The target is a zinc-finger domain-containing protein from Myxococcia, possibly a single domain of it: MMRLRDEQVRSLLNASRETRDVEIDCDDFLSLMAEYAEVRAEGRAVPEGLEKACAHERLCASCREELAALVEIVSGARR

The starting binder is an antibody Fv: VH: QVQLQESGAEVMKPGASVKISCKATGYTFTIYYTEWVKQRPGHGLEWIGEISPNNGKPYYNEKFKGKATFTADTSSNTAYMQLSSLTSEDSAVYYCARLFTVMDYWGQGTTLTVSS VL: DIELTQSPATLSVTPGDSVSLSCRASQSVDKYLHWYQQKSHESPRLLIKYASRLESGIPSRFSGSGSGTDFTLSINSVETEDFGMYFCQQSQQLPYTFGGGTKLEIK

Predicted complex (target, then binder):
Amino acid sequence: MMRLRDEQVRSLLNASRETRDVEIDCDDFLSLMAEYAEVRAEGRAVPEGLEKACAHERLCASCREELAALVEIVSGARR
Amino acid sequence: QVQLQESGAEVMKPGASVKISCKATGYTFTIYYTEWVKQRPGHGLEWIGEISPNNGKPYYNEKFKGKATFTADTSSNTAYMQLSSLTSEDSAVYYCARLFTVMDYWGQGTTLTVSS
Amino acid sequence: DIELTQSPATLSVTPGDSVSLSCRASQSVDKYLHWYQQKSHESPRLLIKYASRLESGIPSRFSGSGSGTDFTLSINSVETEDFGMYFCQQSQQLPYTFGGGTKLEIK
Repeated sequence: MMRLRDEQVRSLLNASRETRDVEIDCDDFLSLMAEYAEVRAEGRAVPEGLEKACAHERLCASCREELAALVEIVSGARR
Repeated sequence: QVQLQESGAEVMKPGASVKISCKATGYTFTIYYTEWVKQRPGHGLEWIGEISPNNGKPYYNEKFKGKATFTADTSSNTAYMQLSSLTSEDSAVYYCARLFTVMDYWGQGTTLTVSS
Repeated sequence: DIELTQSPATLSVTPGDSVSLSCRASQSVDKYLHWYQQKSHESPRLLIKYASRLESGIPSRFSGSGSGTDFTLSINSVETEDFGMYFCQQSQQLPYTFGGGTKLEIK
């Protein structure tokens, strides 16, 4: 009983999580973009909280372009 | 002096597998995606897919799923593409290219010939 | 997939002529259309990004225009080193796709 219930809950959460992991919109990406640009500018591994930003730039050319501009600014700010 | 250096030409038999390498120098490998492109006479240029610089996650053109497999080694700044179950249709020149938003630097190309 | 149709397939010109190469997309790619040159036995070379932005190191006789579905690469006063293949490529959506190319050859 207890193990089956936990596994059912875990399965439902995993399925929901997998669906959400590939989809955020441009406004959501914008809210993450400053932090994500620093990750990209330094070539660091993507933190768990930014995985959806990483996925979004694959799918949205305009957001990728804005990210590139911000990465350039962040890189130039190193003095 | 950004450079992507691909491995040398390959001659393979049908049914075999081959692994093509793309070594990056002159830039921070983990900032850029590595793209793979196929070129055959009469078929133009085809985008095979790419591998993410951050987590090594590949994205494949649906046409090449099951044919191509991407990996990368950040300690050697080298991306790899394995082609499996080779046929004559796989005979082509294969390019790697780096991408942030556009494929601005390309490797020299690897010629693959699958005989028979 | 977004199809890119380039025309003409072959363009025969004399050095000094000015030419325009066309790329048409099957659906809008906004400005996310890029142009490459490929000379015999060489890899592609980026010329124009985002429809109209000249890549660093590319001669100013090259220019690009268009948005949406219709794009043009122009070469003002073709030089002998310009002969070769020209490809357009879209990055509006995955999978990225290329046009079939235009061959620019000496008349």

Heavy and light chain residues carry the prefixes H: and L:, and target residues have none. Numbering is sequential along each chain, not by an antibody scheme. The site is mostly helical, with charged R40, E57, R58, R64 and E65, nonpolar L67, A68 and V71, and a loop from G43 to V46. All structures and binding effects here are computed, not measured. Each mutant is made from the running best, initially the starting binder, and compared with it.

Problem. H:I31 in CDR-H1 rests on A41 and hydrogen-bonds to R40 through its backbone. L:Y32 in CDR-L1 covers A61, S62 and E65, hydrogen-bonding to the last. Tell me if H:I31->H + L:Y32->R compromises predicted binding.

Solution. Yes, predicted binding is compromised. The mutant cannot be placed reliably, so its contacts are unknown, and either substitution could be responsible.

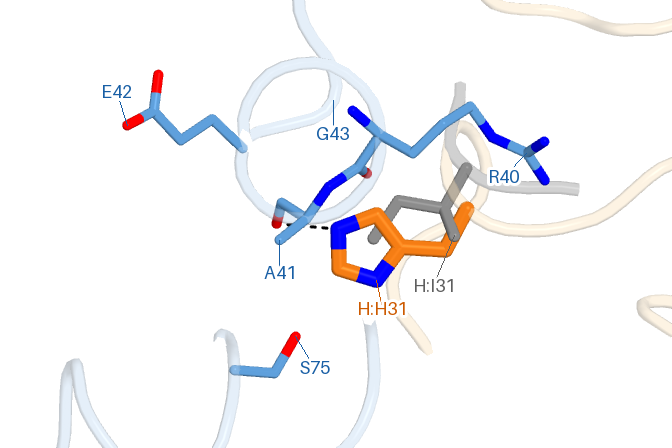
H:I31->H near R40, A41 and G43, with the old side chain gray, the new one orange and target residues blue. Here and below, any dashes link polar atoms that lie close in one sampled model; a bond that most other predictions lack is treated as absent in the text.

Problem. H:I31 contacts R40 and A41, while L:R53 in CDR-L2 forms a salt bridge with E65. Is H:I31->L + L:R53->Y a weaker or stronger partner for the target?

Solution. Weaker, the prediction suggests. Its pose is uncertain. Tyrosine cannot keep the salt bridge, but leucine's different branching may also matter.

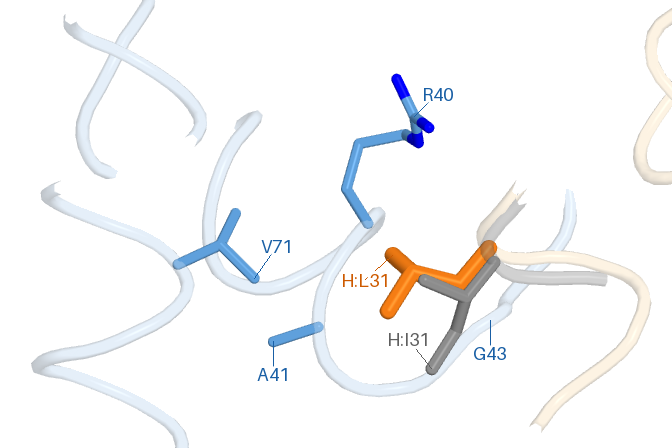
H:I31->L near R40 and A41, with the mutant overlaid on the earlier pose.

Problem. H:Y33 in CDR-H1 lies against E57 and R58. Is H:Y33->L a poorer binder than the running best?

Solution. Yes, it is predicted to be far poorer. No dependable pose emerges. A broad ring with a hydroxyl probably suits these long, charged side chains better than leucine does.

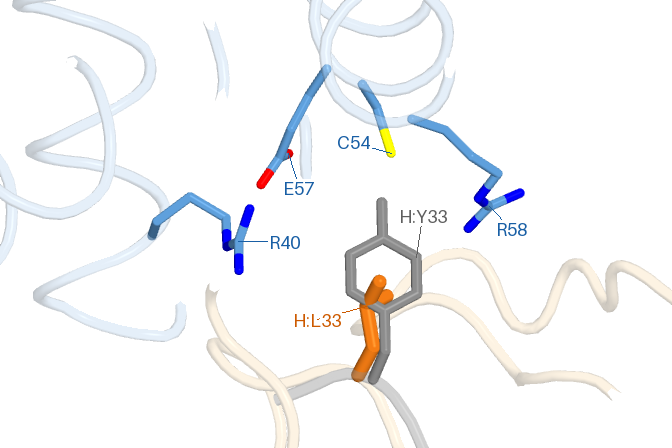
H:Y33->L beside C54, E57 and R58.

Problem. H:N54 in CDR-H2 hydrogen-bonds to the R44 backbone and touches V46. H:T101 in CDR-H3 leans on R64. Tell me if H:N54->Q + H:T101->L compromises binding.

Solution. Yes, modelled binding suffers badly, and the new contacts are unresolved. Both replacements are longer, so either might overshoot a close fit.

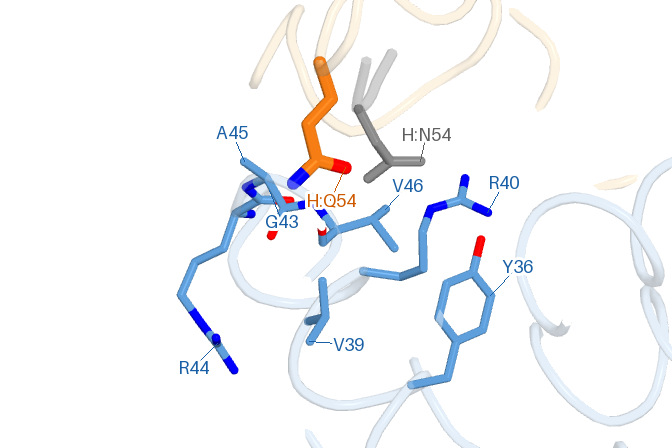
H:N54->Q near R44, A45 and V46, with the mutant superimposed on the earlier pose.

Problem. L:Y32 hydrogen-bonds to E65, and L:L94 in CDR-L3 sits against R58. Is L:Y32->F + L:L94->I a weaker or stronger partner?

Solution. Weaker, by prediction, with no trustworthy pose. Phenylalanine lacks the hydroxyl that bonds to E65, a plausible cost that cannot be separated from the reshaping at L:94.

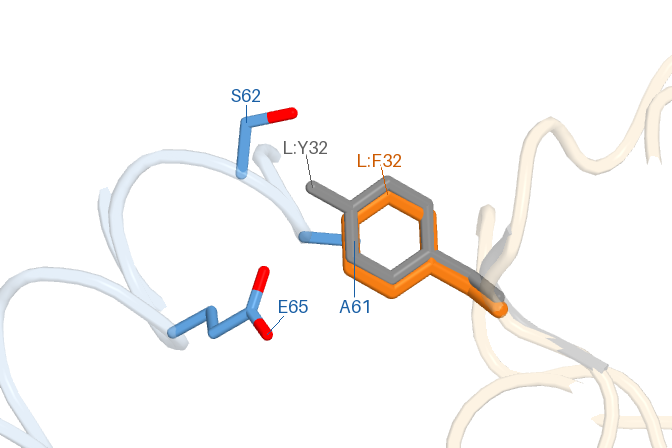
L:Y32->F beside A61, S62 and E65.

Problem. L:Y32 spans A61, S62 and E65. Is L:Y32->T alone a poorer binder than the running best?

Solution. Yes, a much poorer one in the calculation. Its placement is unclear, but threonine is probably too short to cover this stretch of helix or bring its hydroxyl to E65.

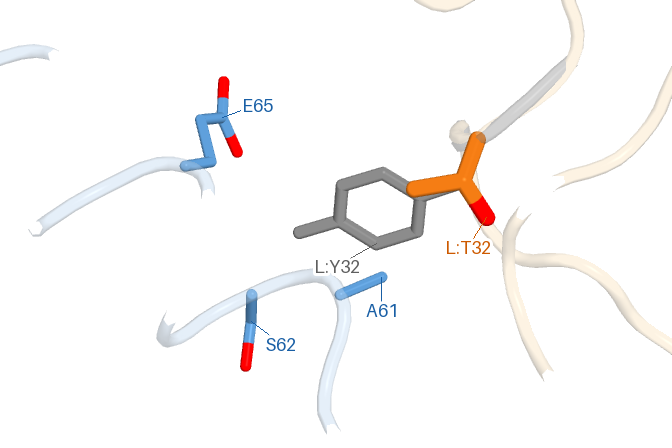
L:Y32->T near A61, S62 and E65, with the mutant set onto the earlier pose.

Problem. L:Y96 in CDR-L3 hydrogen-bonds to R64. Tell me if L:Y96->M compromises binding.

Solution. Yes, computed binding weakens, and the pose is in doubt. Methionine gives up both hydroxyl and ring, and a flexible chain may fill the space beside R64 less well than an aromatic one.

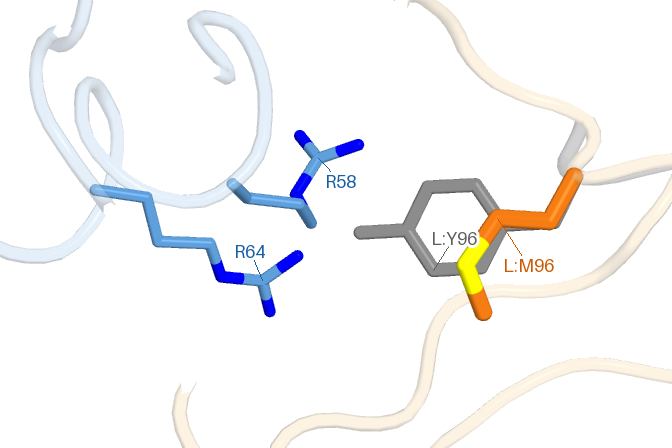
L:Y96->M with R58 and R64.

Problem. L:K31 in CDR-L1 makes a salt bridge with E65. Is L:K31->R a weaker or stronger partner?

Solution. Apparently neither, as predicted binding is about the same. Arginine keeps the salt bridge, suggesting that either positive side chain serves. The starting binder remains the running best.

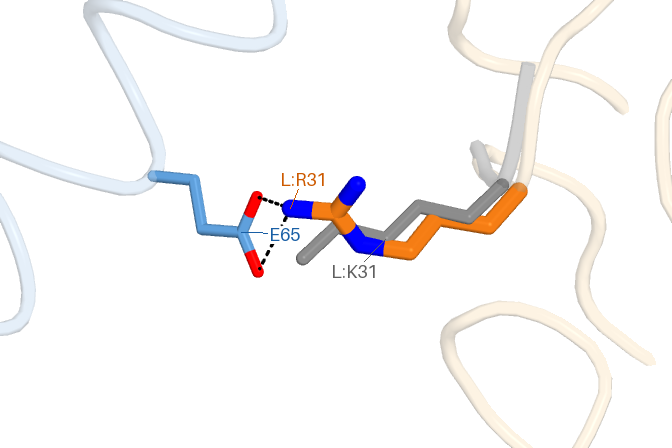
L:K31->R next to E65.

Problem. L:L94 touches R58, and L:Y96 bonds to R64. Is L:L94->W + L:Y96->D a poorer binder than the running best?

Solution. Yes, it is expected to be far poorer, and no reliable contacts can be read. An acid near arginines looks attractive, but aspartate may fall short of them, or tryptophan may crowd R58.

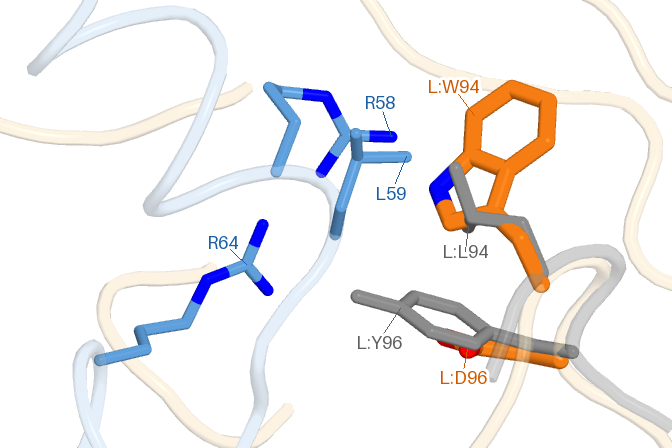
L:L94->W + L:Y96->D near R58, L59 and R64.

Problem. Take L:L94 and L:Y96 again, with their respective contacts to R58 and R64. Tell me if L:L94->N + L:Y96->S compromises binding.

Solution. Yes, predicted binding falls sharply, leaving the pose unsettled. Small polar residues may offer too little surface to the two arginines.

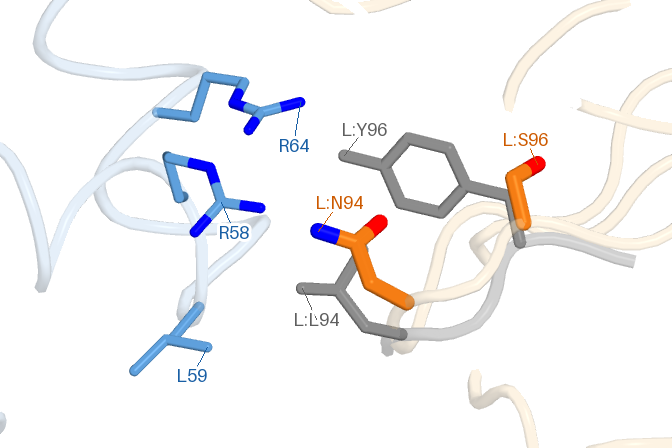
L:L94->N + L:Y96->S near R58, L59 and R64.

Problem. H:S52 in CDR-H2 only grazes C54, while L:Y50 in CDR-L2 rests on E65. Is H:S52->F + L:Y50->F a weaker or stronger partner?

Solution. Stronger, it appears from the prediction, and it becomes the running best. H:F52 settles against R40 and C54, while L:F50 just brushes E65. H:N54 gains a hydrogen bond to the V46 backbone, and the H:F100 backbone gains one to R64. The new ring may fill space that serine left empty, though neither substitution is tested alone.

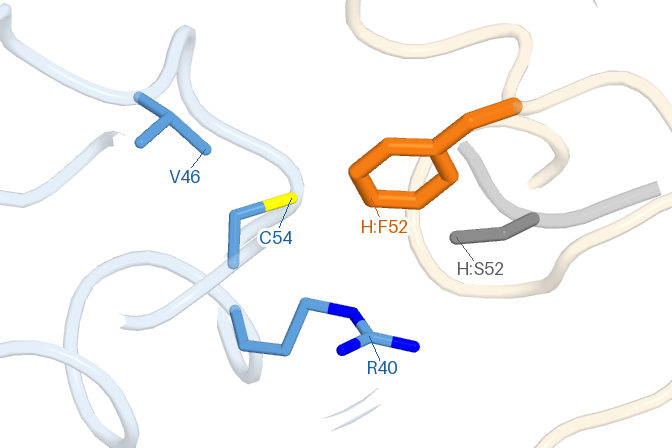
H:S52->F among R40, V46 and C54.

Problem. In this running best, H:L99 in CDR-H3 scarcely reaches R64. Is H:L99->S a poorer binder?

Solution. No, it is a better predicted binder and is carried forward. Serine makes no lasting target contact. Elsewhere, H:Y33 gains packing with E57 and H:F100 with R64, the H:K57 backbone bonds to R58, and H:Y59 eases off R58. The benefit seems indirect, perhaps because a smaller residue lets its neighbours settle.

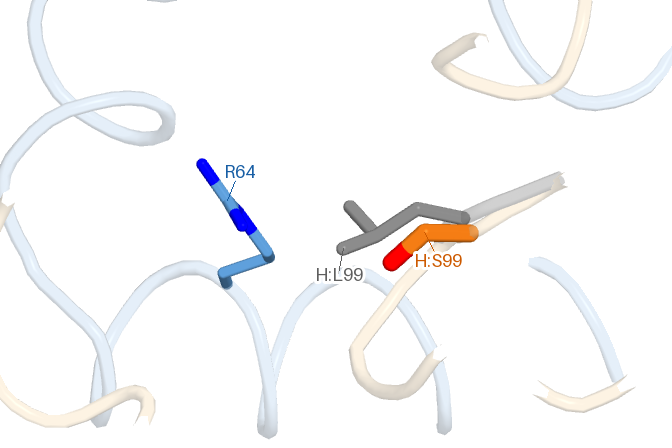
H:L99->S near R64.

Problem. H:Y59 in CDR-H2 now only skims target R58 and L59. H:F100 in CDR-H3 nestles among R40, R64, L67, A68 and V71. Tell me if H:Y59->F + H:F100->Y compromises binding.

Solution. Yes, modelled binding is severely compromised. H:F59 still skims R58, and H:Y100 keeps all the packing except that with R64. These small shifts hardly explain the loss. A hydroxyl in the nonpolar patch could be costly, but this pair does not isolate that effect.

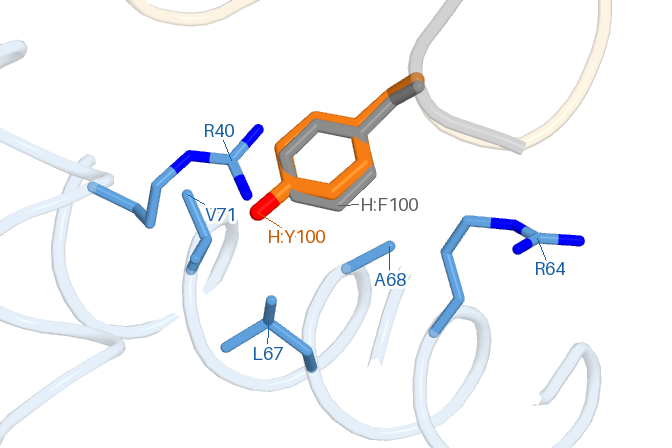
H:F100->Y among R40, R64, L67, A68 and V71.

Problem. H:Y59 remains in faint contact with target R58 and L59. Is H:Y59->W a weaker or stronger partner?

Solution. Apparently neither in the prediction, so tyrosine stays. Tryptophan presses against R58, but the H:K57 backbone bond to that residue disappears, and the two changes may cancel.

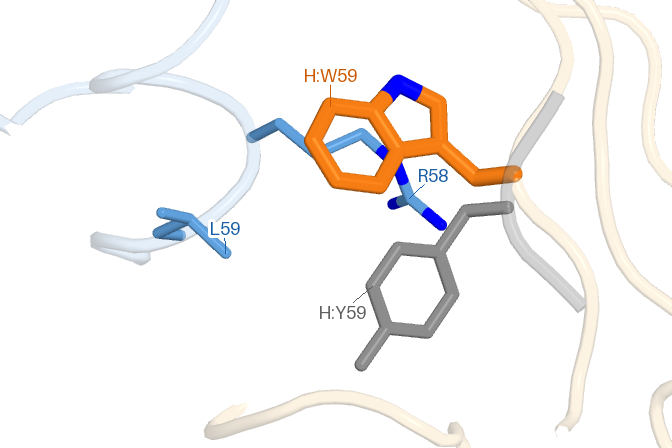
H:Y59->W beside target R58 and L59.

Problem. H:I31 meets R40 and A41, and L:Y32 meets A61, S62 and E65. Is H:I31->R + L:Y32->N a poorer binder than the running best?

Solution. Yes, far poorer as computed, with no credible pose. Arginine could be repelled by R40, and asparagine lacks tyrosine's reach, so either or both may contribute.

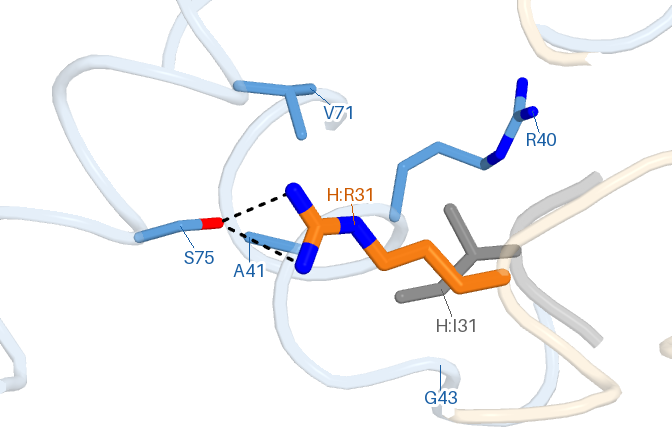
H:I31->R near R40, A41 and G43.

Problem. In CDR-L3, L:S91 hardly reaches A61, and L:Y96 hydrogen-bonds to R64. Tell me if L:S91->M + L:Y96->F compromises binding.

Solution. It doesn't; it strengthens predicted binding and becomes the running best. L:F96 loses the hydrogen bond and only brushes R58 and R64, but the L:M91 backbone now bonds to R64. H:E35 gains a salt bridge with R58, H:N54 meets A45, and H:T101 meets E65. Meanwhile, H:Y33 lets go of E57, and H:E50 loses its packing with R58. The new partners for the two arginines plausibly outweigh these losses, with the credit belonging to the pair.

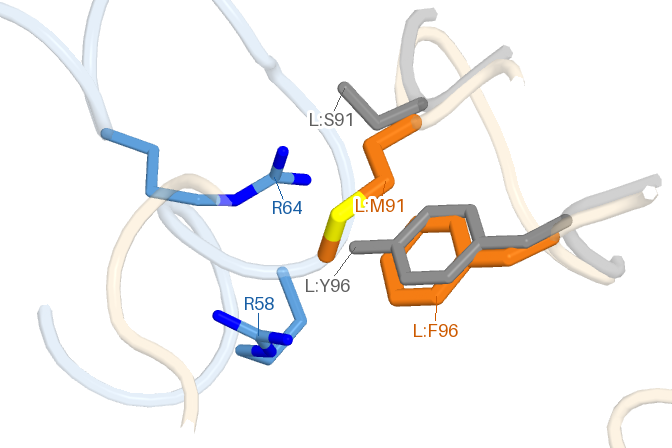
L:S91->M + L:Y96->F with R58 and R64.

Problem. L:Y32 still covers A61, S62 and E65, while L:F96 lightly contacts R58 and R64. Is L:Y32->W + L:F96->V a weaker or stronger partner?

Solution. Much weaker, the modelling suggests. L:W32 keeps A61 and S62 but loses E65, and L:V96 has no consistent contact. H:Y33 regains a hydrogen bond to E57, but the H:E35 salt bridge to R58 goes, as does packing between L:F50 and E65. A looser hold on both E65 and R58 is the likely cost.

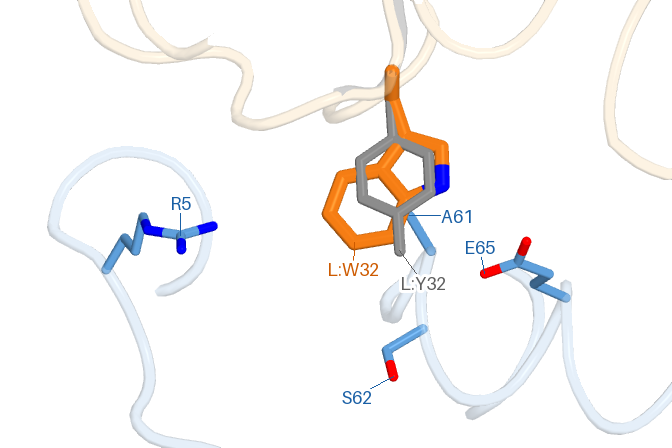
L:Y32->W near A61, S62 and E65, with the old binder overlaid on the new pose.

Problem. H:F100 lies against R40, L67, A68 and V71. Is H:F100->N a poorer binder than the running best?

Solution. Yes, a far poorer predicted binder. Asparagine hydrogen-bonds to R40 and, through its backbone, to R64. It keeps A68 but loses L67 and V71. H:T30 releases G43, H:E35 switches from R58 to R64, and H:Y33 gains packing with E57 and R64. The added polar contacts apparently cannot replace a ring buried against nonpolar surface.

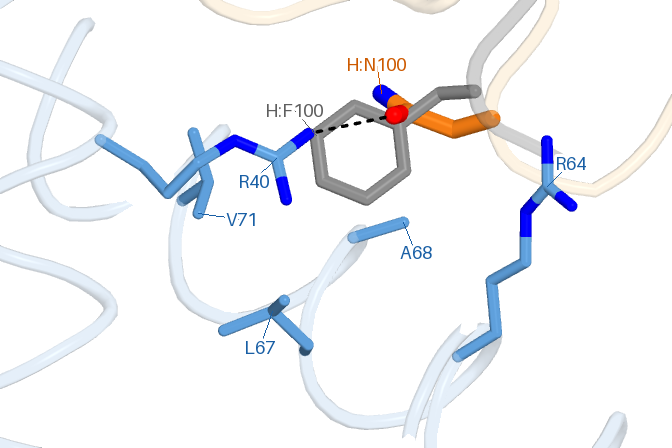
H:F100->N among R40, R64, L67, A68 and V71.

The overall best carries H:S52->F + H:L99->S + L:Y50->F + L:S91->M + L:Y96->F. It has a confidently modelled interface and is predicted to bind far better than the starting binder.

Its sequence is: VH: QVQLQESGAEVMKPGASVKISCKATGYTFTIYYTEWVKQRPGHGLEWIGEIFPNNGKPYYNEKFKGKATFTADTSSNTAYMQLSSLTSEDSAVYYCARSFTVMDYWGQGTTLTVSS VL: DIELTQSPATLSVTPGDSVSLSCRASQSVDKYLHWYQQKSHESPRLLIKFASRLESGIPSRFSGSGSGTDFTLSINSVETEDFGMYFCQQMQQLPFTFGGGTKLEIK

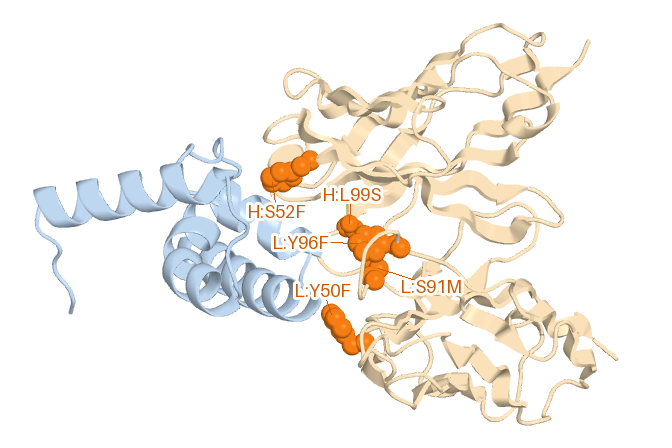
The whole final complex, with the target pale blue, the binder pale orange and side chains that differ from the start as orange spheres.

For this target, the predictions favor an interface carried by aromatic residues: phenylalanine at H:100 against L67, A68 and V71, tyrosine at H:33 against R58, and tyrosine at L:32 covering A61 and S62 while bonding to E65. Matching charges surround them, with H:E35 and H:E50 facing R58, and lysine or arginine at L:31 facing E65. H:T30 and H:N54 hold the backbone of the target's loop.

The predictions also favor a small serine at H:99, phenylalanines at H:52 and L:50 together, and methionine at L:91 paired with phenylalanine at L:96. They argue against trading the rings at H:33, H:100, L:32 or L:96 for smaller or nonaromatic side chains. Even swaps between aromatics at H:100 and L:32 call for caution, although that evidence comes only from double mutants.